# Nanobody variants against a bacterial PIN domain-containing protein

Target sequence: MKFLLDTHILLWWLGNDNRLTSNERAVITNPEHLIFVSAASIWEMSIKKSLGKLSTPDNLLIVLKENNFQVLGIAAEHGLAIADLPKHHKDPFDRMLIVQAQTEGLILISQDSKFSQYDVPLLVS

Starting nanobody sequence: EVQLVESGGGLVQPGGSLRLSCAASGRTDSIPVMAWYRQAPGKGRELVAGITRGGVTNYADSVKGRFTISRDNAKNTLYLQMNSLRPEDTAVYYCAASTNPYVDIYNLGPETFDYWGQGTLVTVSS

Folding the sequences together gives this model.
């Protein structure tokens, strides 16, 4: 199965934060699963780091590789699909995650209840 | 492996000021985020303010403009300057520290913090 992490799920995984549920951990640790991290999440984290709001190591891409996470680039088709996405969610980074999950056939892992308003596969926790 | 000890609590009249301190000891070489929480009788712990090692702060709405959080990284000490105190500020104040390097200062919860002090009582009485 193929999953896409939202930005908070990624942060909680990397930091071993207890807000990440046992089911979410089991899915992410399963060696038969492909776990994707979007360039949109990396971009959002980079903005927050530059503002001093988020402390992350400088070696994020190495850390993602060590966790066997695959980085998902943003394609032109993803950018175009944003225009047709309903406006339930206003955060541009979360909107890109929804579009990428829809377009690439990925199951989105998130605790944000607004994602349930979209026609997008979500991990049931 | 990190110990936190608060001090500076006491009894103060409304409109008064107090300065809380929290001394960190043990393995303090990597504490990216520290915070003050408070717990009023019969309530859960609530965030008062958080601060990153680099000095970026987040305040609860109820204390903005009255409280100032700061930290001295060389002394491993966290401070809370509390001005214009109100009876509603009466609580046990807890120092908290996180060794998690992936913390967003604007998304803090009690679960974020690995280490807690024993608390210091602040009483604001008319």
């Amino acid at each position: 199965m193929k999953f896409l992490l939202d930005t908070h799920i990624l942060l909680w995984w990397l930091g071993n934060d207890n807000r990440l549920t046992s089911n979410e951990r089991a899915v992410i640790t399963n060696p038969e699963h492909l776990i994707f991290v979007s360039a949109a999440s990396i971009w959002e984290m980079s903005i927050k780091k530059s503002l001093g709001k988020l402390s992350t190591p400088d070696n994020l891409l190495i850390v993602l590789k060590e966790n066997n996470f695959q980085v998902l680039g943003i394609a032109a088709e993803h950018g175009l699909a944003i225009a047709d996405l309903p406006k339930h969610h206003k955060d541009p980074f979360d909107r890109m995650l929804i579009v990428q999950a829809q377009t690439e056939g990925l199951i989105l892992i998130s605790q944000d209840s607004k994602f349930s308003q979209y026609d997008v596969p979500l991990l049931v926790s | 492996e990190v110990q936190l000890v608060e001090s500076g609590g006491g009894l103060v009249q409304p409109g008064g000021s107090l300065r809380l301190s929290c001394a960190a000891s043990g393995r303090t070489d990597s504490i990216p985020v520290m915070a003050w929480y408070r717990q009023a009788p019969g309530k859960g712990r609530e965030l008062v303010a958080g601060i990153t090692r680099g000095g970026v702060t987040n305040y609860a709405d109820s204390v903005k403009g009255r409280f100032t959080i700061s930290r001295d990284n060389a002394k491993n000490t966290l401070y809370l300057q509390m001005n214009s105190l109100r009876p509603e500020d009466t609580a046990v104040y807890y120092c908290a520290a996180s060794t998690n390097p992936y913390v967003d200062i604007y998304n803090l919860g009690p679960e974020t913090f690995d280490y807690w002090g024993q608390g210091t009582l602040v009483t604001v009485s008319s």

The site on this PIN domain-containing protein comprised two stretches. One held helix residues H8, L11, W12, L14 and G15 and loop residues D17, N18 and R19. The other held helix residues K48 and L51 and the loop from G52 to P57. Numbering is sequential along each chain and follows no antibody scheme. All structures and outcomes here were predicted by computation, and none was measured.

Trial 1. Y102F removed a hydroxyl from CDR3 of the starting design, which had no reliable pose from which to read contacts. The change was computed to be unfavorable. The variant could not be placed with confidence either, so no contact explained the result, and the start remained the working design.

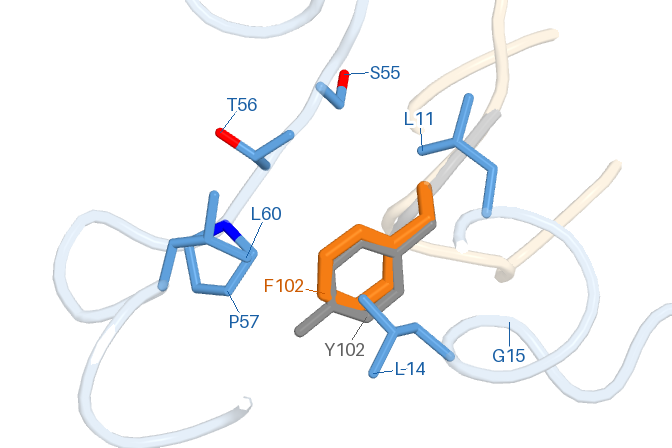
Y102F near target L14, G15 and S55 to P57, with the old side chain gray, the new one orange and target residues blue. Here and below, any dashes link polar atoms that lie close in one sampled model; only those that persist from model to model count as bonds in the text.

Trial 2. V103H put a larger, polar ring in place of a CDR3 valine whose contacts were likewise unknown. This too was computed to be unfavorable and was dropped. The pose stayed uncertain, leaving the cause open.

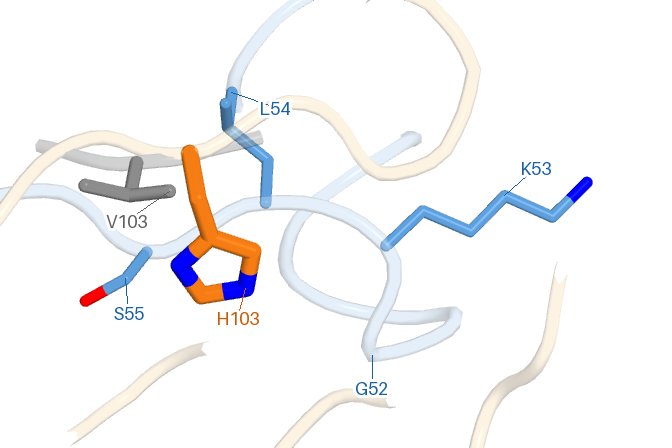
V103H beside target G52 to S55.

Trial 3. T52N exchanged a CDR2 threonine, with no assignable partner, for asparagine. It was computed to be strongly favorable and entered the working design. The nanobody now had a defined pose, with its N52 hydrogen bonded to the backbone of target G52. Glycine leaves its backbone accessible, and the amide probably reached it better than the shorter threonine could.

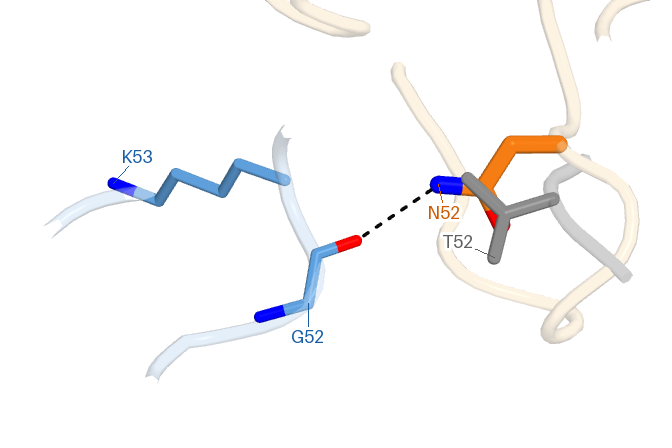
T52N beside target G52 and K53.

Trial 4. Y102Q and N107S were made together in CDR3. Y102 had rested against target L14, G15, S55, T56 and P57, while N107 had contacted and hydrogen bonded to target H8. The pair was computed to be strongly unfavorable and was discarded. No dependable pose remained. Losing the broad ring, shortening the partner of H8, or both could have been responsible.

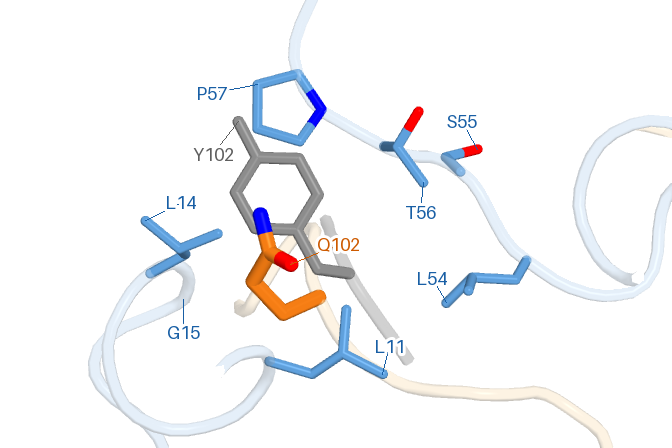
Y102Q laid onto the earlier design's pose, near target L14, G15 and L54 to P57.

Trial 5. V103Y was combined with D114H, both in CDR3. V103 had only grazed target K53 and L54, and D114 had hydrogen bonded to target N18. The result was computed to be strongly unfavorable, so the working design stood. The variant again lacked a trustworthy pose. Added bulk beside the target loop and loss of the acidic acceptor were both plausible causes.

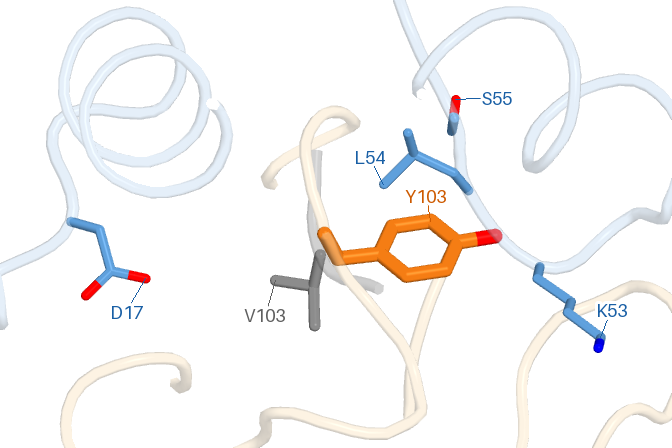
V103Y with target D17, K53, L54 and S55.

Trial 6. Y106D replaced a CDR3 tyrosine that lay against target K53. Computed to be strongly favorable, it was carried forward. D106 kept that contact and added a salt bridge to K53. Elsewhere, binder D104 gained a hydrogen bond to target H8, and binder D114 lost its bond to target N18. The lysine was probably better served by an opposite charge than by an aromatic ring.

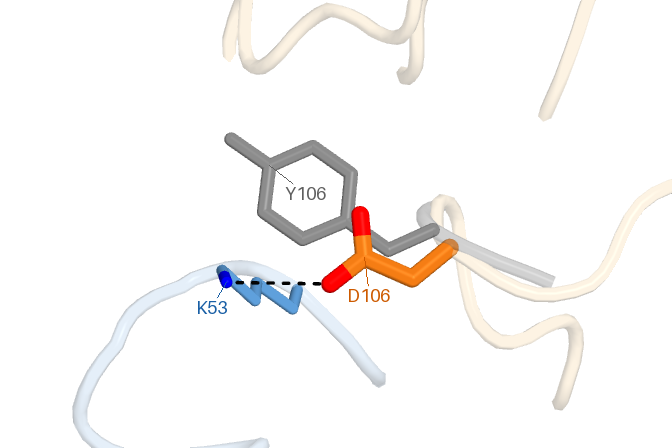
Y106D beside target K53.

Trial 7. N52Y and Y102V altered the asparagine bonded to target G52 and the tyrosine spanning target L14, G15 and S55 to P57. Together they were computed to be strongly unfavorable, and neither was kept. Y52 lay along target G52 to L54 and hydrogen bonded to the backbone of K53 and S55, while V102 touched target L11, L14, G15 and P57. CDR3 gained hydrogen bonds to target G15 and S55, but binder N100 lost its bond to target D17, and binder D104 lost its bond to target H8 and its packing against K48. CDR3 seemed to have shifted into a poorer arrangement despite the new bonds.

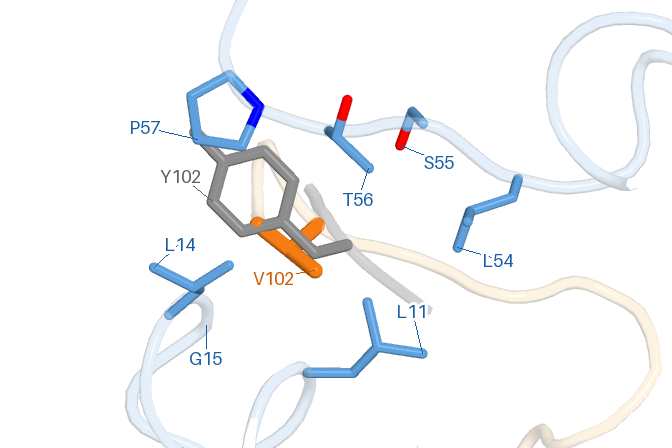
Y102V near target L11, L14, G15 and L54 to P57.

Trial 8. P32N in CDR1 was paired with N107D. P32 had made no consistent target contact, whereas N107 had hydrogen bonded to target H8 and, through its backbone, to target R19. The outcome was computed to be about neutral, and the working design was unchanged. N32 also found no steady partner. D107 kept the H8 contacts and formed a salt bridge with R19, but binder D104 lost its bond to H8, so gain and loss may have cancelled.

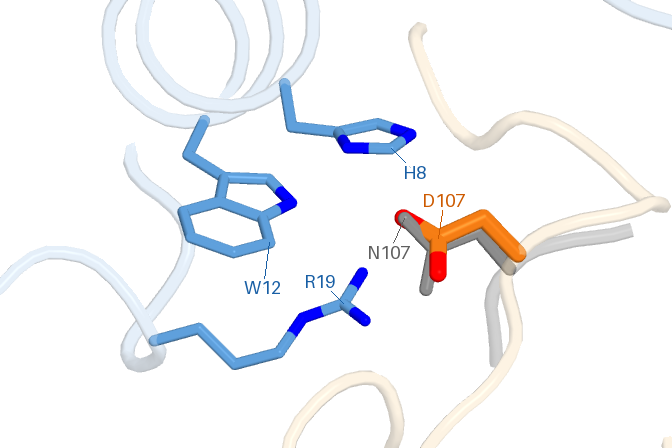
N107D with target H8, W12 and R19.

Trial 9. D104A removed a carboxylate that had hydrogen bonded to target H8 and formed a salt bridge with target K48. The change was computed to be unfavorable and was set aside. A104 made only slight contact with target K48, K53 and L54, and binder D106 left K53 to pair with K48. This suggested that the two lysines were best matched by an acid each.

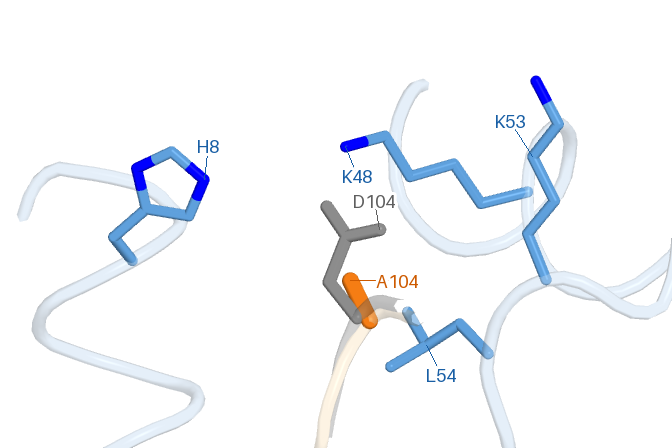
D104A with target H8, K48, K53 and L54.

Trial 10. T112Y enlarged a CDR3 threonine that had hydrogen bonded to target R19. Tyrosine here was computed to be unfavorable, so threonine stayed. The ring leaned on R19 without the hydrogen bond, and binder D104 lost its bond to target H8. Packing apparently did not make up for the polar contacts given up.

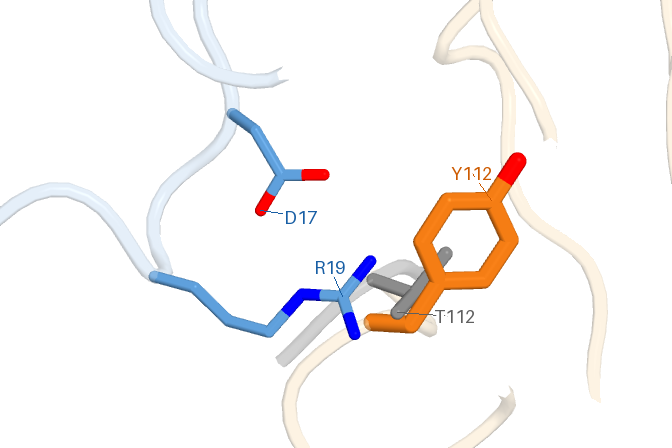
T112Y near target D17 and R19.

Trial 11. G109S and E111K changed two CDR3 residues next to target R19, which G109 had brushed and E111 had packed against. The pair was computed to be favorable, and both joined the working design. S109 and K111 each packed against R19. Serine may have added contact or steadied the loop, but the contacts did not explain why lysine would suit a place beside arginine, and neither change was tested alone.

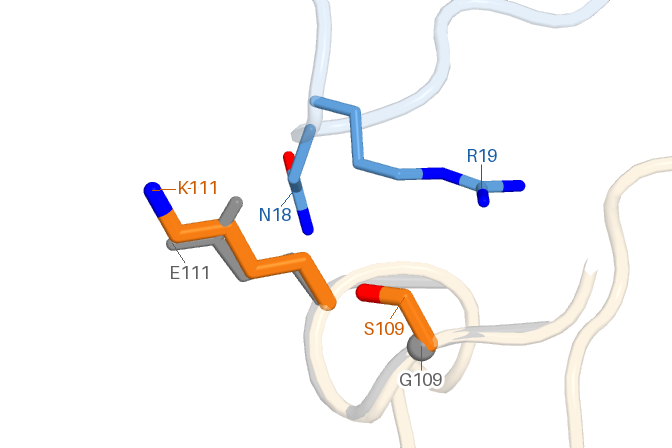
G109S and E111K near target N18 and R19.

Trial 12. I105W came with D114N. I105 in CDR3 had lain against target K53 and shared a backbone hydrogen bond with it, while D114 had scarcely reached target N18. This combination was computed to be strongly unfavorable and was dropped. Both new residues kept those contacts, but binder N52 and V56 lost their respective bond and packing with target G52, and binder N107 lost a hydrogen bond to target R19. The bulky indole may have pushed CDR2 away from the target loop.

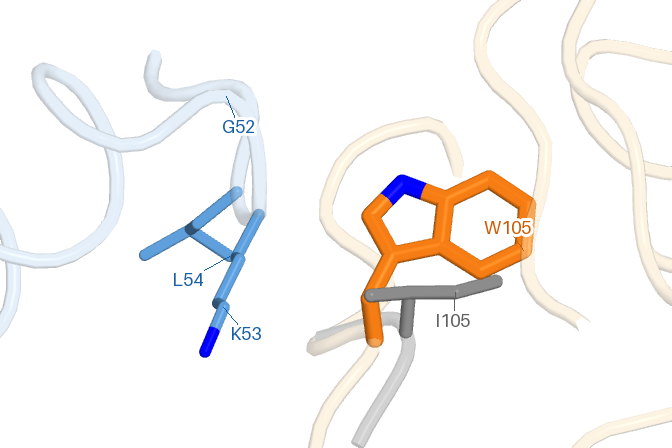
I105W beside target G52, K53 and L54.

Trial 13. D114N alone removed the charge from the aspartate at the fringe of target N18. It was computed to be about neutral and was not adopted. N114 had no lasting target contact, so the position seemed to matter little in this design. That pointed to I105W as the likely source of the loss in trial 12.

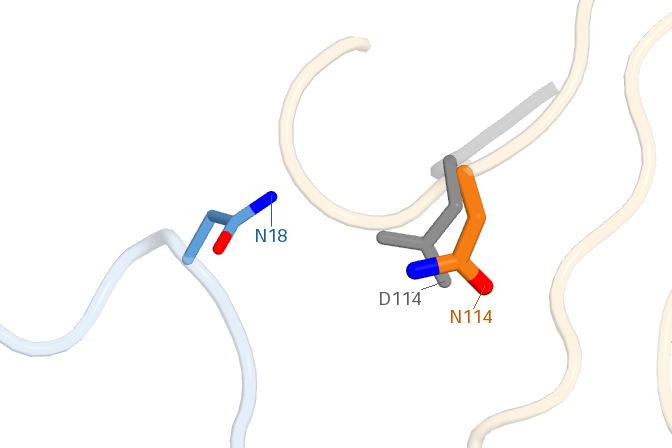
D114N near target N18.

Trial 14. S109D introduced an acid where serine had packed against target R19. The computed outcome was essentially unchanged, and S109 was retained. D109 touched R19 as well but formed no salt bridge, suggesting that contact mattered more than charge at this position.

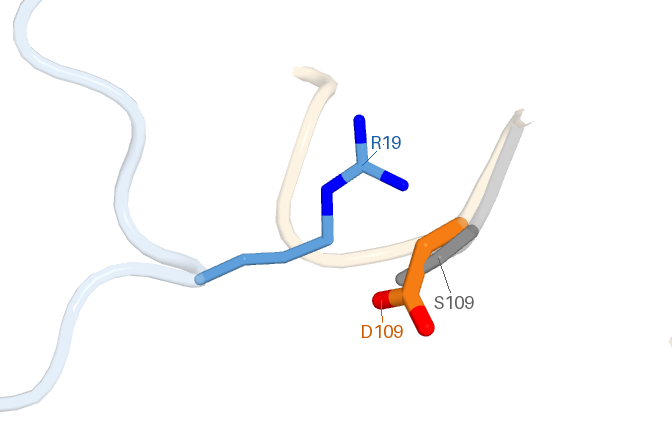
S109D beside target R19.

Trial 15. N52E and V103Y replaced the asparagine bonded to target G52 and the valine lightly touching target K53 and L54. The two were computed to be unfavorable and were not kept. E52 hardly reached G52, while Y103 met target S55 through packing and a backbone hydrogen bond. As in trial 7, binder N100 switched from target D17 to G15, and binder P101 bonded to S55. Binder D104 packed against target L54 instead of K48, and binder D106 lost its packing on target K53. Either change could have drawn CDR3 out of its better arrangement.

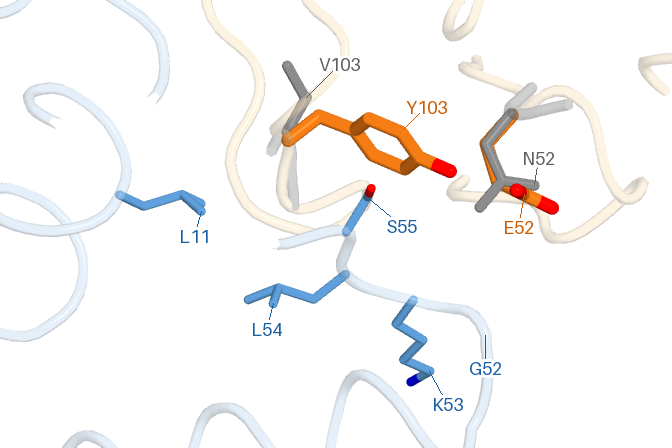
N52E and V103Y near target L11 and G52 to S55.

The best design overall was the working design from trial 11, carrying T52N, Y106D, G109S and E111K. It was computed to be far more favorable than the start, and its interface was predicted with confidence.

Final nanobody sequence: EVQLVESGGGLVQPGGSLRLSCAASGRTDSIPVMAWYRQAPGKGRELVAGINRGGVTNYADSVKGRFTISRDNAKNTLYLQMNSLRPEDTAVYYCAASTNPYVDIDNLSPKTFDYWGQGTLVTVSS

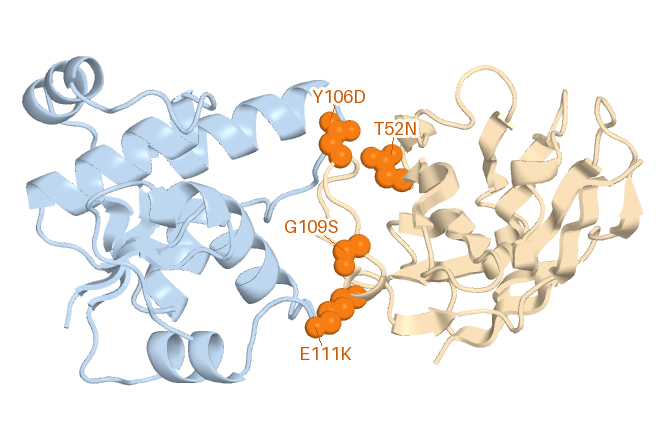
The whole final complex, with the target pale blue, the binder pale orange and side chains that differ from the start as orange spheres.

The predictions favored a binder that met the target's lysines with acids: D104 for target K48 and H8, and D106 for target K53. They also favored asparagine at binder position 52 for the backbone of target G52, with binder V56 packed alongside, and tyrosine at 102 across target L14, G15, T56 and P57. Binder I105 held target K53 through backbone bonding and packing. Compact polar side chains supplied further hydrogen bonds, from binder N100 to target D17, N107 to target H8 and R19, and T112 to target R19. Binder S109 and K111 also packed against that arginine, where added acids brought no clear predicted gain.

The predictions disfavored removing the acid at binder position 104, replacing Y102 even with phenylalanine, and putting rings at 103, 105 or 112. Larger residues at 52 also fared poorly, though they were tried only alongside other changes. New backbone hydrogen bonds were no sign of improvement when they came at the expense of contacts with target D17 and K48.